# Fitting a helical minibinder to a YopX domain

The site on the YopX protein domain-containing protein from *Flavobacterium hercynium* posed a mixed chemical problem. Its β-strands exposed aromatic and aliphatic side chains beside lysines and aspartates, so a binder had to cover a greasy surface without stranding the charges around it.

Target sequence: MKKIYFFLDKLLKRVKIRVVSFFEKRIFALKVILKCNNMSLKLDSVKNGKTPDKEVVWIEVTSNTNLKGYALVDKTFDSEEKVSNEFRHVFFFPDVIVEKGDWVAVTTGVGKNKTSSVGGLKFHWIYWQSDKCVWNDAGGDNAWLIKYTIENKIQVPPVINN

Starting binder, 71 residues: DELDERFTDEEKKEFSTMLNEAEFILEFKVRHAKKSDGKKMEEKLKSAYEDYEKLLKDLKEDIEKTLKKKQ

This is the structural model for those sequences.
Amino acid sequence: MKKIYFFLDKLLKRVKIRVVSFFEKRIFALKVILKCNNMSLKLDSVKNGKTPDKEVVWIEVTSNTNLKGYALVDKTFDSEEKVSNEFRHVFFFPDVIVEKGDWVAVTTGVGKNKTSSVGGLKFHWIYWQSDKCVWNDAGGDNAWLIKYTIENKIQVPPVINN
Amino acid sequence: DELDERFTDEEKKEFSTMLNEAEFILEFKVRHAKKSDGKKMEEKLKSAYEDYEKLLKDLKEDIEKTLKKKQ
Repeated sequence: MKKIYFFLDKLLKRVKIRVVSFFEKRIFALKVILKCNNMSLKLDSVKNGKTPDKEVVWIEVTSNTNLKGYALVDKTFDSEEKVSNEFRHVFFFPDVIVEKGDWVAVTTGVGKNKTSSVGGLKFHWIYWQSDKCVWNDAGGDNAWLIKYTIENKIQVPPVINN
Repeated sequence: DELDERFTDEEKKEFSTMLNEAEFILEFKVRHAKKSDGKKMEEKLKSAYEDYEKLLKDLKEDIEKTLKKKQ
């Protein structure tokens, strides 16, 4: 009788330890998932300049994500200095995996996308490939970082004339 | 001036890109350092300029390497 209870108690403690460890791992994984469903990219600043190669948009990576599915948008003001329903420039990000603590530098000019590490920080250089400035409107600009999904696609045939 | 004549347009673009990126990183790190106060800000400013000096050294070495290949 006492030997059986001692054995069962040891076995139950082993099972309890394994179950607690399993739930702790699942709770951690769930917290990571919920954190990733928060904001993953945060607009930090926009530097304008006289030429496209002197313009940069800084974006903080606040949780692991892919840049694909985001766009950076220049939303212009109307003639009454109110936010317009038009986008002047739209940049769709490429397929680039980024990690929390990384920085994304979107440079308007021409260049090759790359990653560099400086002072313990990782930088993702993304080139818009524009020969014209984006952030140079005389009335100022609004920079929007948007997240999108594509619901479906269709192909539009070329115009047919008689 | 004389160095500009010895480099191809592609080489000049590479050097200009490296300089622009170094300047962007410096401005970025200085701006973020100023969000701190006192000794912490001073430490971050020092680190920012040290990183910039290293990036400029890397650029200088790249230029020198490229010149050596042309001999």

The binder faced the site mainly with its second helix, and each variant was built on and compared with the current lead. All structures and binding effects here were computed, not measured, however plausible they seem.

## Glu27→Arg

The binder's Glu27, in helix 2, lay against target Lys47. Arginine in its place was predicted to weaken binding sharply. It brought a positive charge close to that lysine, probably causing repulsion, and binder His32 also lost its hydrogen bond to target Asp44.

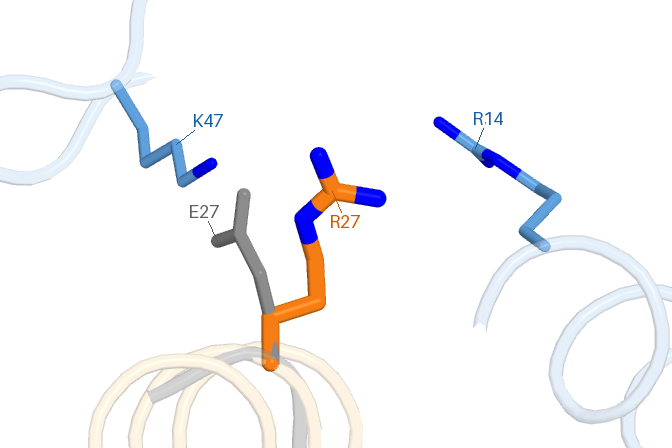
Glu27→Arg near target Arg14 and Lys47, with the old binder laid onto the new pose (old side chain gray, new orange, target residues blue). These views use one predicted model apiece and draw its polar contacts as dashes; a bond that most other predictions lack is treated as absent in the text.

## Phe28→Tyr

One residue along, Phe28 nestled against the target's Trp58, Trp103 and Phe123. With tyrosine, predicted binding was much weaker. The ring kept those partners and added a hydrogen bond to Trp103, so the contacts did not explain the drop. Burying a hydroxyl among aromatic rings may have cost more than the bond repaid.

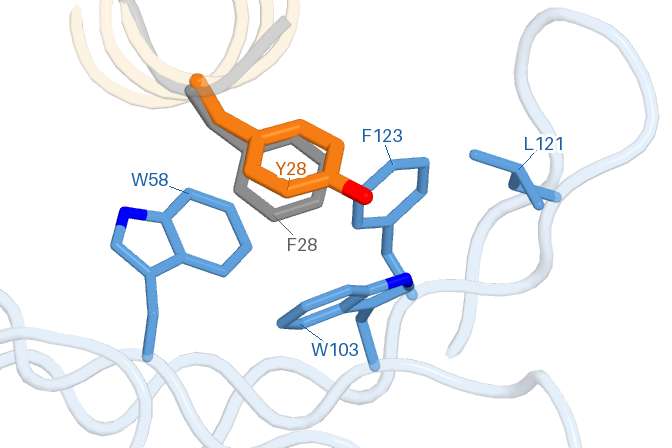
Phe28→Tyr with target Trp58, Trp103, Leu121 and Phe123.

## Glu21→Tyr + Phe24→Asp + Ile25→His + Lys29→His

These edits spanned the middle of helix 2. On the target, Glu21 engaged Lys114, Trp125 and Tyr127; Phe24 touched Lys47, Lys54, Val56 and Trp125; Ile25 covered Val118, Phe123 and Trp125; and Lys29 hydrogen-bonded to the Val118 backbone. The variant came out far behind in the prediction. It had no reliable placement, perhaps because polar groups had replaced central hydrophobic ones, though no single edit could be blamed.

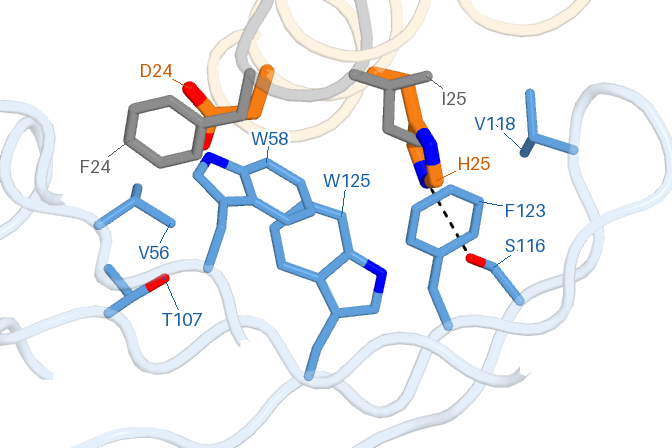
Phe24→Asp and Ile25→His with target residues including Val56, Trp58, Val118, Phe123 and Trp125.

## Glu21→Asn

Binder Glu21 formed a salt bridge with target Lys114, rested on Trp125 and hydrogen-bonded to Tyr127. The shorter, neutral asparagine was predicted to diminish binding. It retained both aromatic partners but not the salt bridge, suggesting that the charge mattered. Binder Asn20 also lost its hydrogen bond to target Asp53.

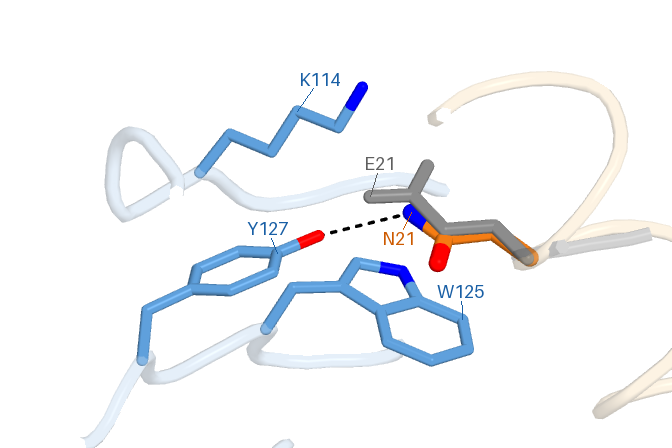
Glu21→Asn with target Lys114, Trp125 and Tyr127.

## Asn20→Arg + Phe24→Tyr + Phe28→Asp + Lys35→Gln

Asn20 hydrogen-bonded to target Asp53 and Lys54, Phe24 and Phe28 covered the hydrophobic patch, and Lys35 paired with target Asp44. Changing them together was predicted to be severely damaging. The model could not place the binder with confidence. A carboxylate facing the target's aromatic cluster was a plausible cause, but was not tested alone.

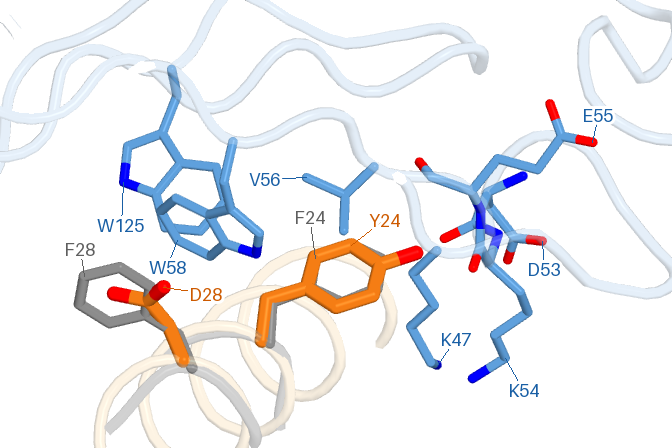
Phe24→Tyr and Phe28→Asp, laid onto the earlier design's pose, near target Lys47, Lys54, Val56, Trp58 and Trp125.

## Asn20→Asp

This edit put a charge on the binder amide that bonded to target Asp53 and Lys54. Predicted binding was weaker. Asp20 formed a salt bridge with Lys54, but binder Glu23 lost its own, and the bond to Asp53 disappeared. An amide, able both to donate and to accept hydrogen bonds, probably suited these oppositely charged neighbours better.

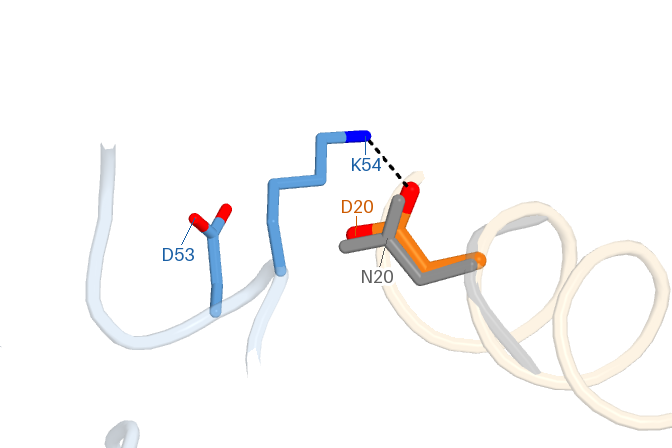
Asn20→Asp with target Asp53 and Lys54.

## Thr17→Lys + Phe24→His + Ile25→Trp + Leu55→Asp

Thr17 only grazed target Lys114 and Tyr127, while Phe24 and Ile25 flanked target Trp125, and Leu55 reached target Val118 from helix 3. The combination was predicted to diminish binding greatly. No dependable pose emerged. Added polarity at 24 and 55, or added bulk at 25, could have disrupted the fit.

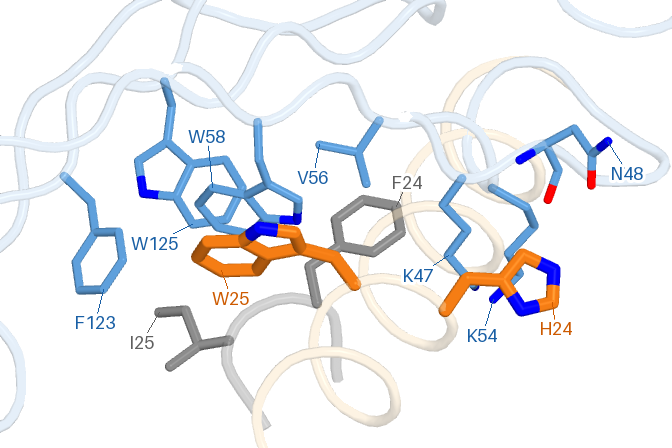
Phe24→His and Ile25→Trp, laid onto the earlier design's pose, near target Lys47, Val56, Trp58, Phe123 and Trp125.

## Thr17→Asn

Here the binder threonine that brushed target Lys114 and Tyr127 was changed alone. Asparagine was predicted to strengthen binding, and this variant became the current lead. Asn17 lay against Tyr127 and hydrogen-bonded to the backbone of target Val110, its amide apparently giving better reach toward that loop. Binder Lys13 traded its own bond to that backbone for packing against Val110, and binder Asn20 lost its bond to target Asp53.

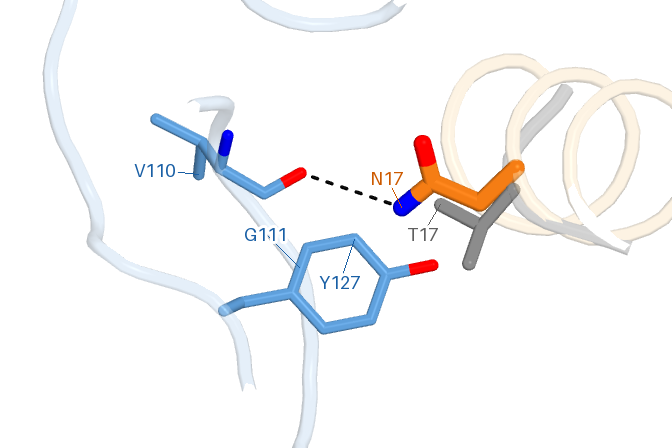
Thr17→Asn with target Val110, Gly111 and Tyr127, the old binder laid onto the new pose.

## Phe28→Thr + Leu45→Tyr + Tyr49→Trp + Leu56→Ile

Of these binder residues, only Phe28 had steady target partners, namely Trp58, Trp103 and Phe123; the rest sat in helix 3. Predicted binding was far weaker. The docking became uncertain, possibly because threonine was too small to cover the aromatic cluster, or because the other edits disturbed the binder's fold.

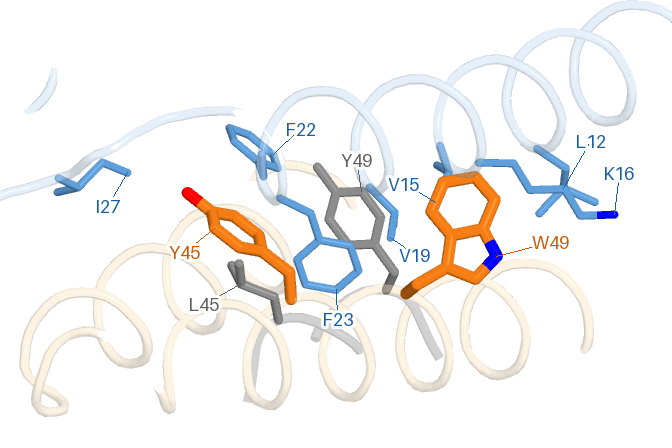
Tyr49→Trp and Leu45→Tyr, laid onto the earlier design's pose, near target Val15, Val19, Phe22 and Phe23.

## Phe7→Ile + Ser16→Ile + Val30→Leu + Asp51→Ala

Asp51, in helix 3, leaned on target Val118, whereas Phe7 in a loop and Ser16 and Val30 in helix 2 made no lasting target contact. This set fell far behind in the prediction. It yielded no trustworthy pose, which the modest contact at stake did not readily explain.

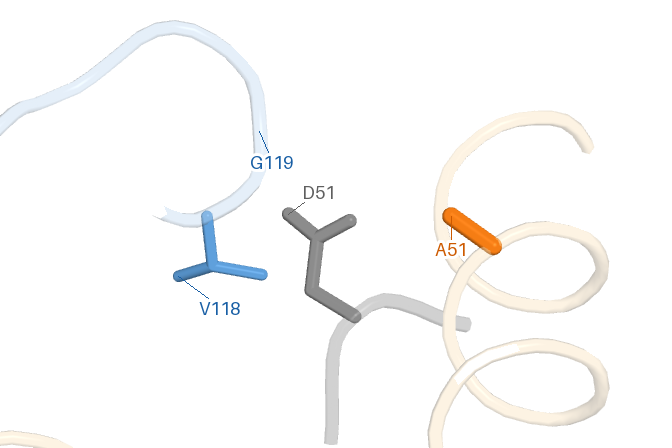
Asp51→Ala, laid onto the earlier design's pose, with target Val118 and Gly119.

## Phe24→Asp

The ring of binder Phe24 lay among target Val56, Trp125, Lys47 and Lys54. Aspartate alone was predicted to weaken binding. It gained a salt bridge with Lys47 but gave up the ring's packing, and binder Glu10 lost a salt bridge with target Lys112. The new ion pair seemed a poor substitute for hydrophobic burial.

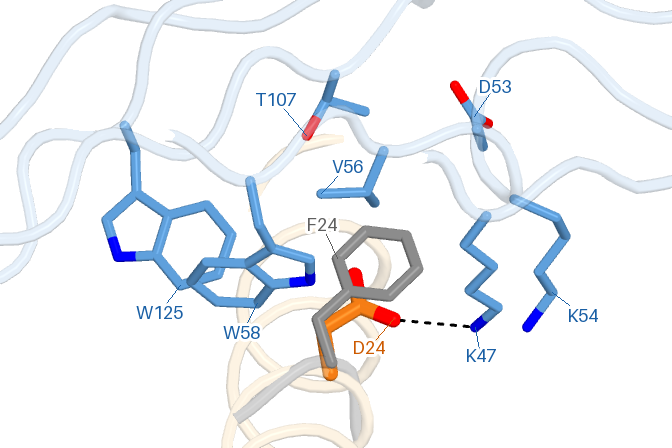
Phe24→Asp with target residues including Lys47, Lys54, Val56 and Trp125.

## Val30→Ile

Val30, in helix 2, had no consistent partner on the target. Isoleucine was predicted to be tolerated, with no clear gain, and was not kept. It found no steady partner either, so its extra methyl group probably mattered little.

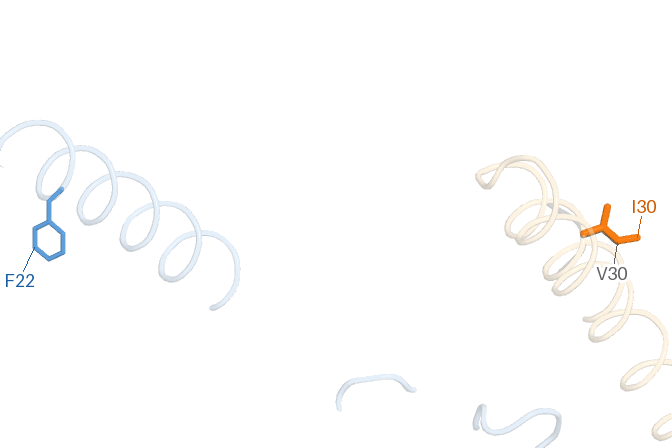
Val30→Ile with target Phe22.

## Lys29→Phe

In the current lead, Lys29 only skimmed target Val118, Gly119, Leu121 and Phe123. Phenylalanine there was predicted to be highly damaging. The ring packed against Val118, Leu121 and Phe123, but the binder shifted. Its Phe28 gained target Leu121 and its Tyr52 gained Val118, while its Glu27 left target Lys47 and its Leu55 left Val118. Accommodating the ring apparently pulled the binder out of a better arrangement.

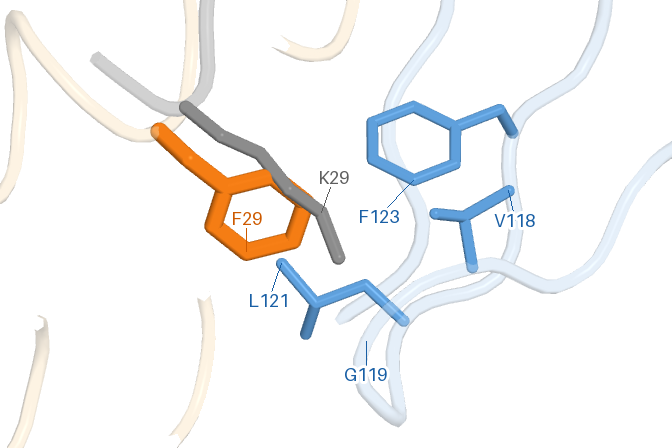
Lys29→Phe with target Val118, Gly119, Leu121 and Phe123.

## Lys13→Leu + Met18→Arg + His32→Lys + Lys65→Ala

Lys13 rested on target Val110, Met18 grazed target Lys114, His32 bonded to target Asp44 and touched Trp103, and Lys65 had no steady target contact. Together the edits were predicted to boost binding, and all entered the current lead. Leu13 kept the Val110 contact, Lys32 formed a salt bridge with Asp44 while still touching Trp103, and binder Asn20 regained target Asp53. These changes may have outweighed placing Arg18 near the like-charged Lys114, but none could be credited individually.

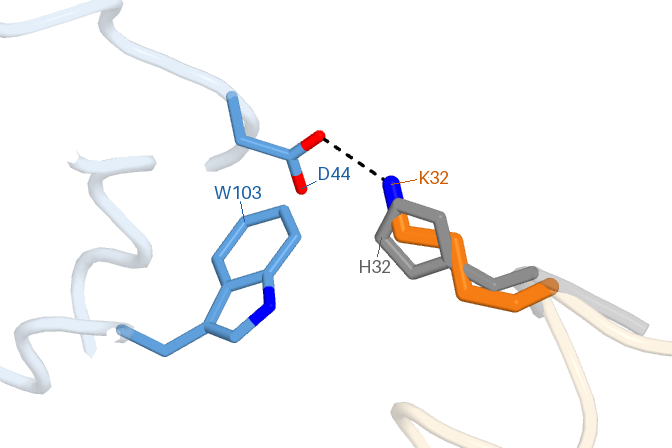
His32→Lys with target Asp44 and Trp103.

## Phe24→Glu + Lys29→Ser + Arg31→Asn + Lys32→Trp

Phe24 covered target Val56 and Trp125, and Lys29 skimmed the region around target Val118. Arg31 and Lys32 both paired with target Asp44, also touching Ser45 and Trp103, respectively. Predicted binding was much weaker after these edits. The pose shifted, and although Glu24 kept some packing and paired with target Lys47, the other new residues made no steady contact. Losing the hold on Asp44 probably contributed.

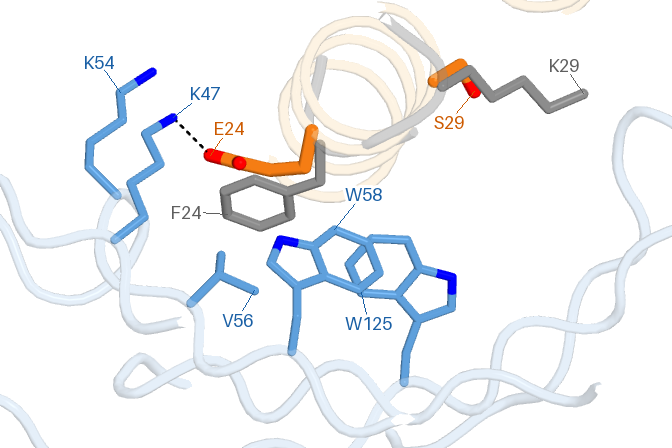
Phe24→Glu and Lys29→Ser with target Lys47, Lys54, Val56, Trp58 and Trp125, the old binder laid onto the new pose.

## Asn17→Ile + Asn20→Tyr + Phe24→Ile + Phe28→Val

The asparagines hydrogen-bonded to target Val110, Asp53 and Lys54, and the phenylalanines covered the hydrophobic patch. This variant came out a long way behind in the prediction. The binder docked differently: Ile17 met target Trp125, Tyr20 took over much of the old Phe24 site, Ile24 occupied the old Phe28 site, and Val28 met target Trp103 and Leu121. Without its amides and original rings, the helix seemed to have slid by about a turn.

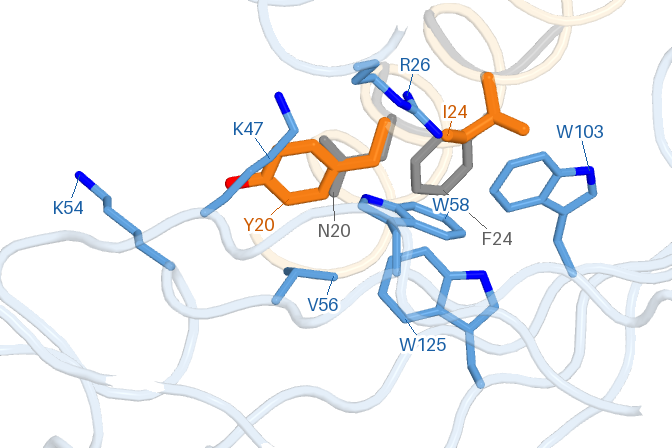
Phe24→Ile and Asn20→Tyr with target residues including Val56, Trp58, Trp103 and Trp125, the old binder laid onto the new pose.

## Leu55→Met

From helix 3, Leu55 touched target Val118. Methionine left predicted binding about the same and was not carried forward. It made the same contact, suggesting that either nonpolar chain could serve.

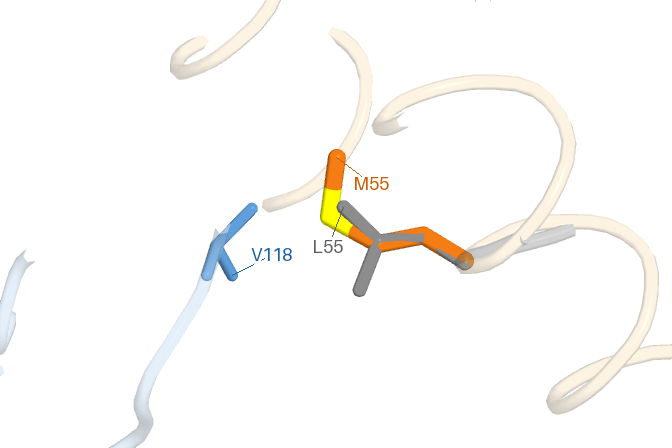
Leu55→Met with target Val118.

## Arg18→Gln

Binder Arg18 sat near the like-charged target Lys114. Glutamine was predicted to make little difference, so arginine stayed. Gln18 hardly reached Lys114, and any repulsion it relieved was presumably small.

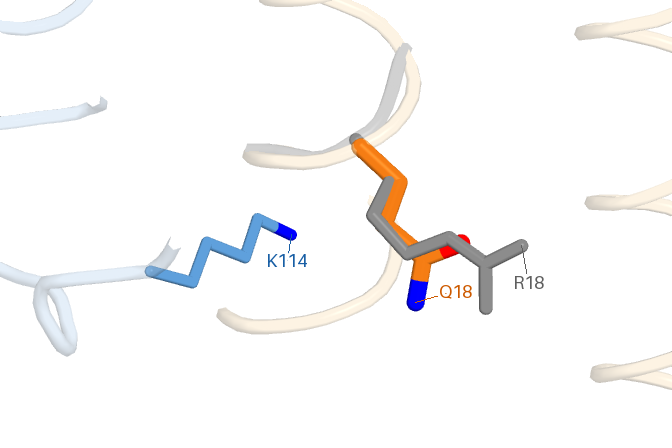
Arg18→Gln with target Lys114, the old binder laid onto the new pose.

## The resulting design

The best design carried Lys13→Leu + Thr17→Asn + Met18→Arg + His32→Lys + Lys65→Ala. It was predicted to bind more strongly than the starting binder, with a confidently modelled interface.

Final sequence: DELDERFTDEEKLEFSNRLNEAEFILEFKVRKAKKSDGKKMEEKLKSAYEDYEKLLKDLKEDIEATLKKKQ

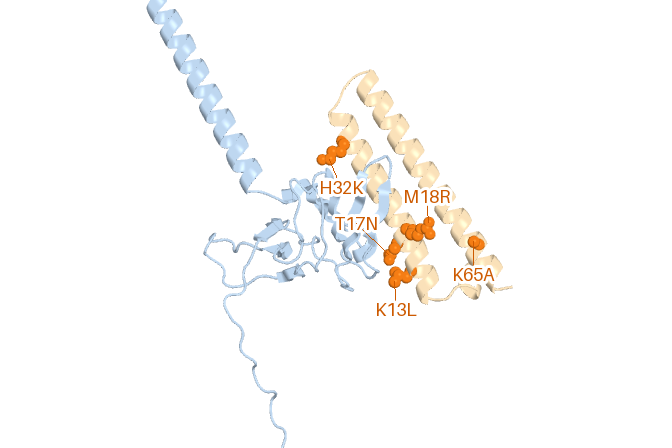
The whole final complex, with the target pale blue, the binder pale orange and side chains that differ from the start as orange spheres.

## What this target wants

The predictions favored a hydrophobic centre on helix 2: Phe24 over target Val56 and Trp125, and Phe28 against target Trp58, Trp103 and Phe123. Ile25, never edited alone, completed the cover, and leucine or methionine at 55 served equally against target Val118.

Around that centre, they favored matched polar partners. Binder Asn17 suited the target's Val110 backbone, and binder Asn20 suited target Asp53 and Lys54. Glutamates at 21, 23 and 27 met target Lys114, Lys54 and Lys47, respectively, while binder Arg31 and Lys32 met target Asp44, although positions 23, 31 and 32 were not tested singly. Positions 18 and 30 tolerated the single edits tried.

The predictions disfavored arginine at 27, a hydroxyl on the ring at 28, aspartate at 20 or 24, a short neutral amide at 21 and phenylalanine at 29. A new contact was no reason in itself to expect stronger binding when it buried a polar group, displaced an existing partner or moved the helix.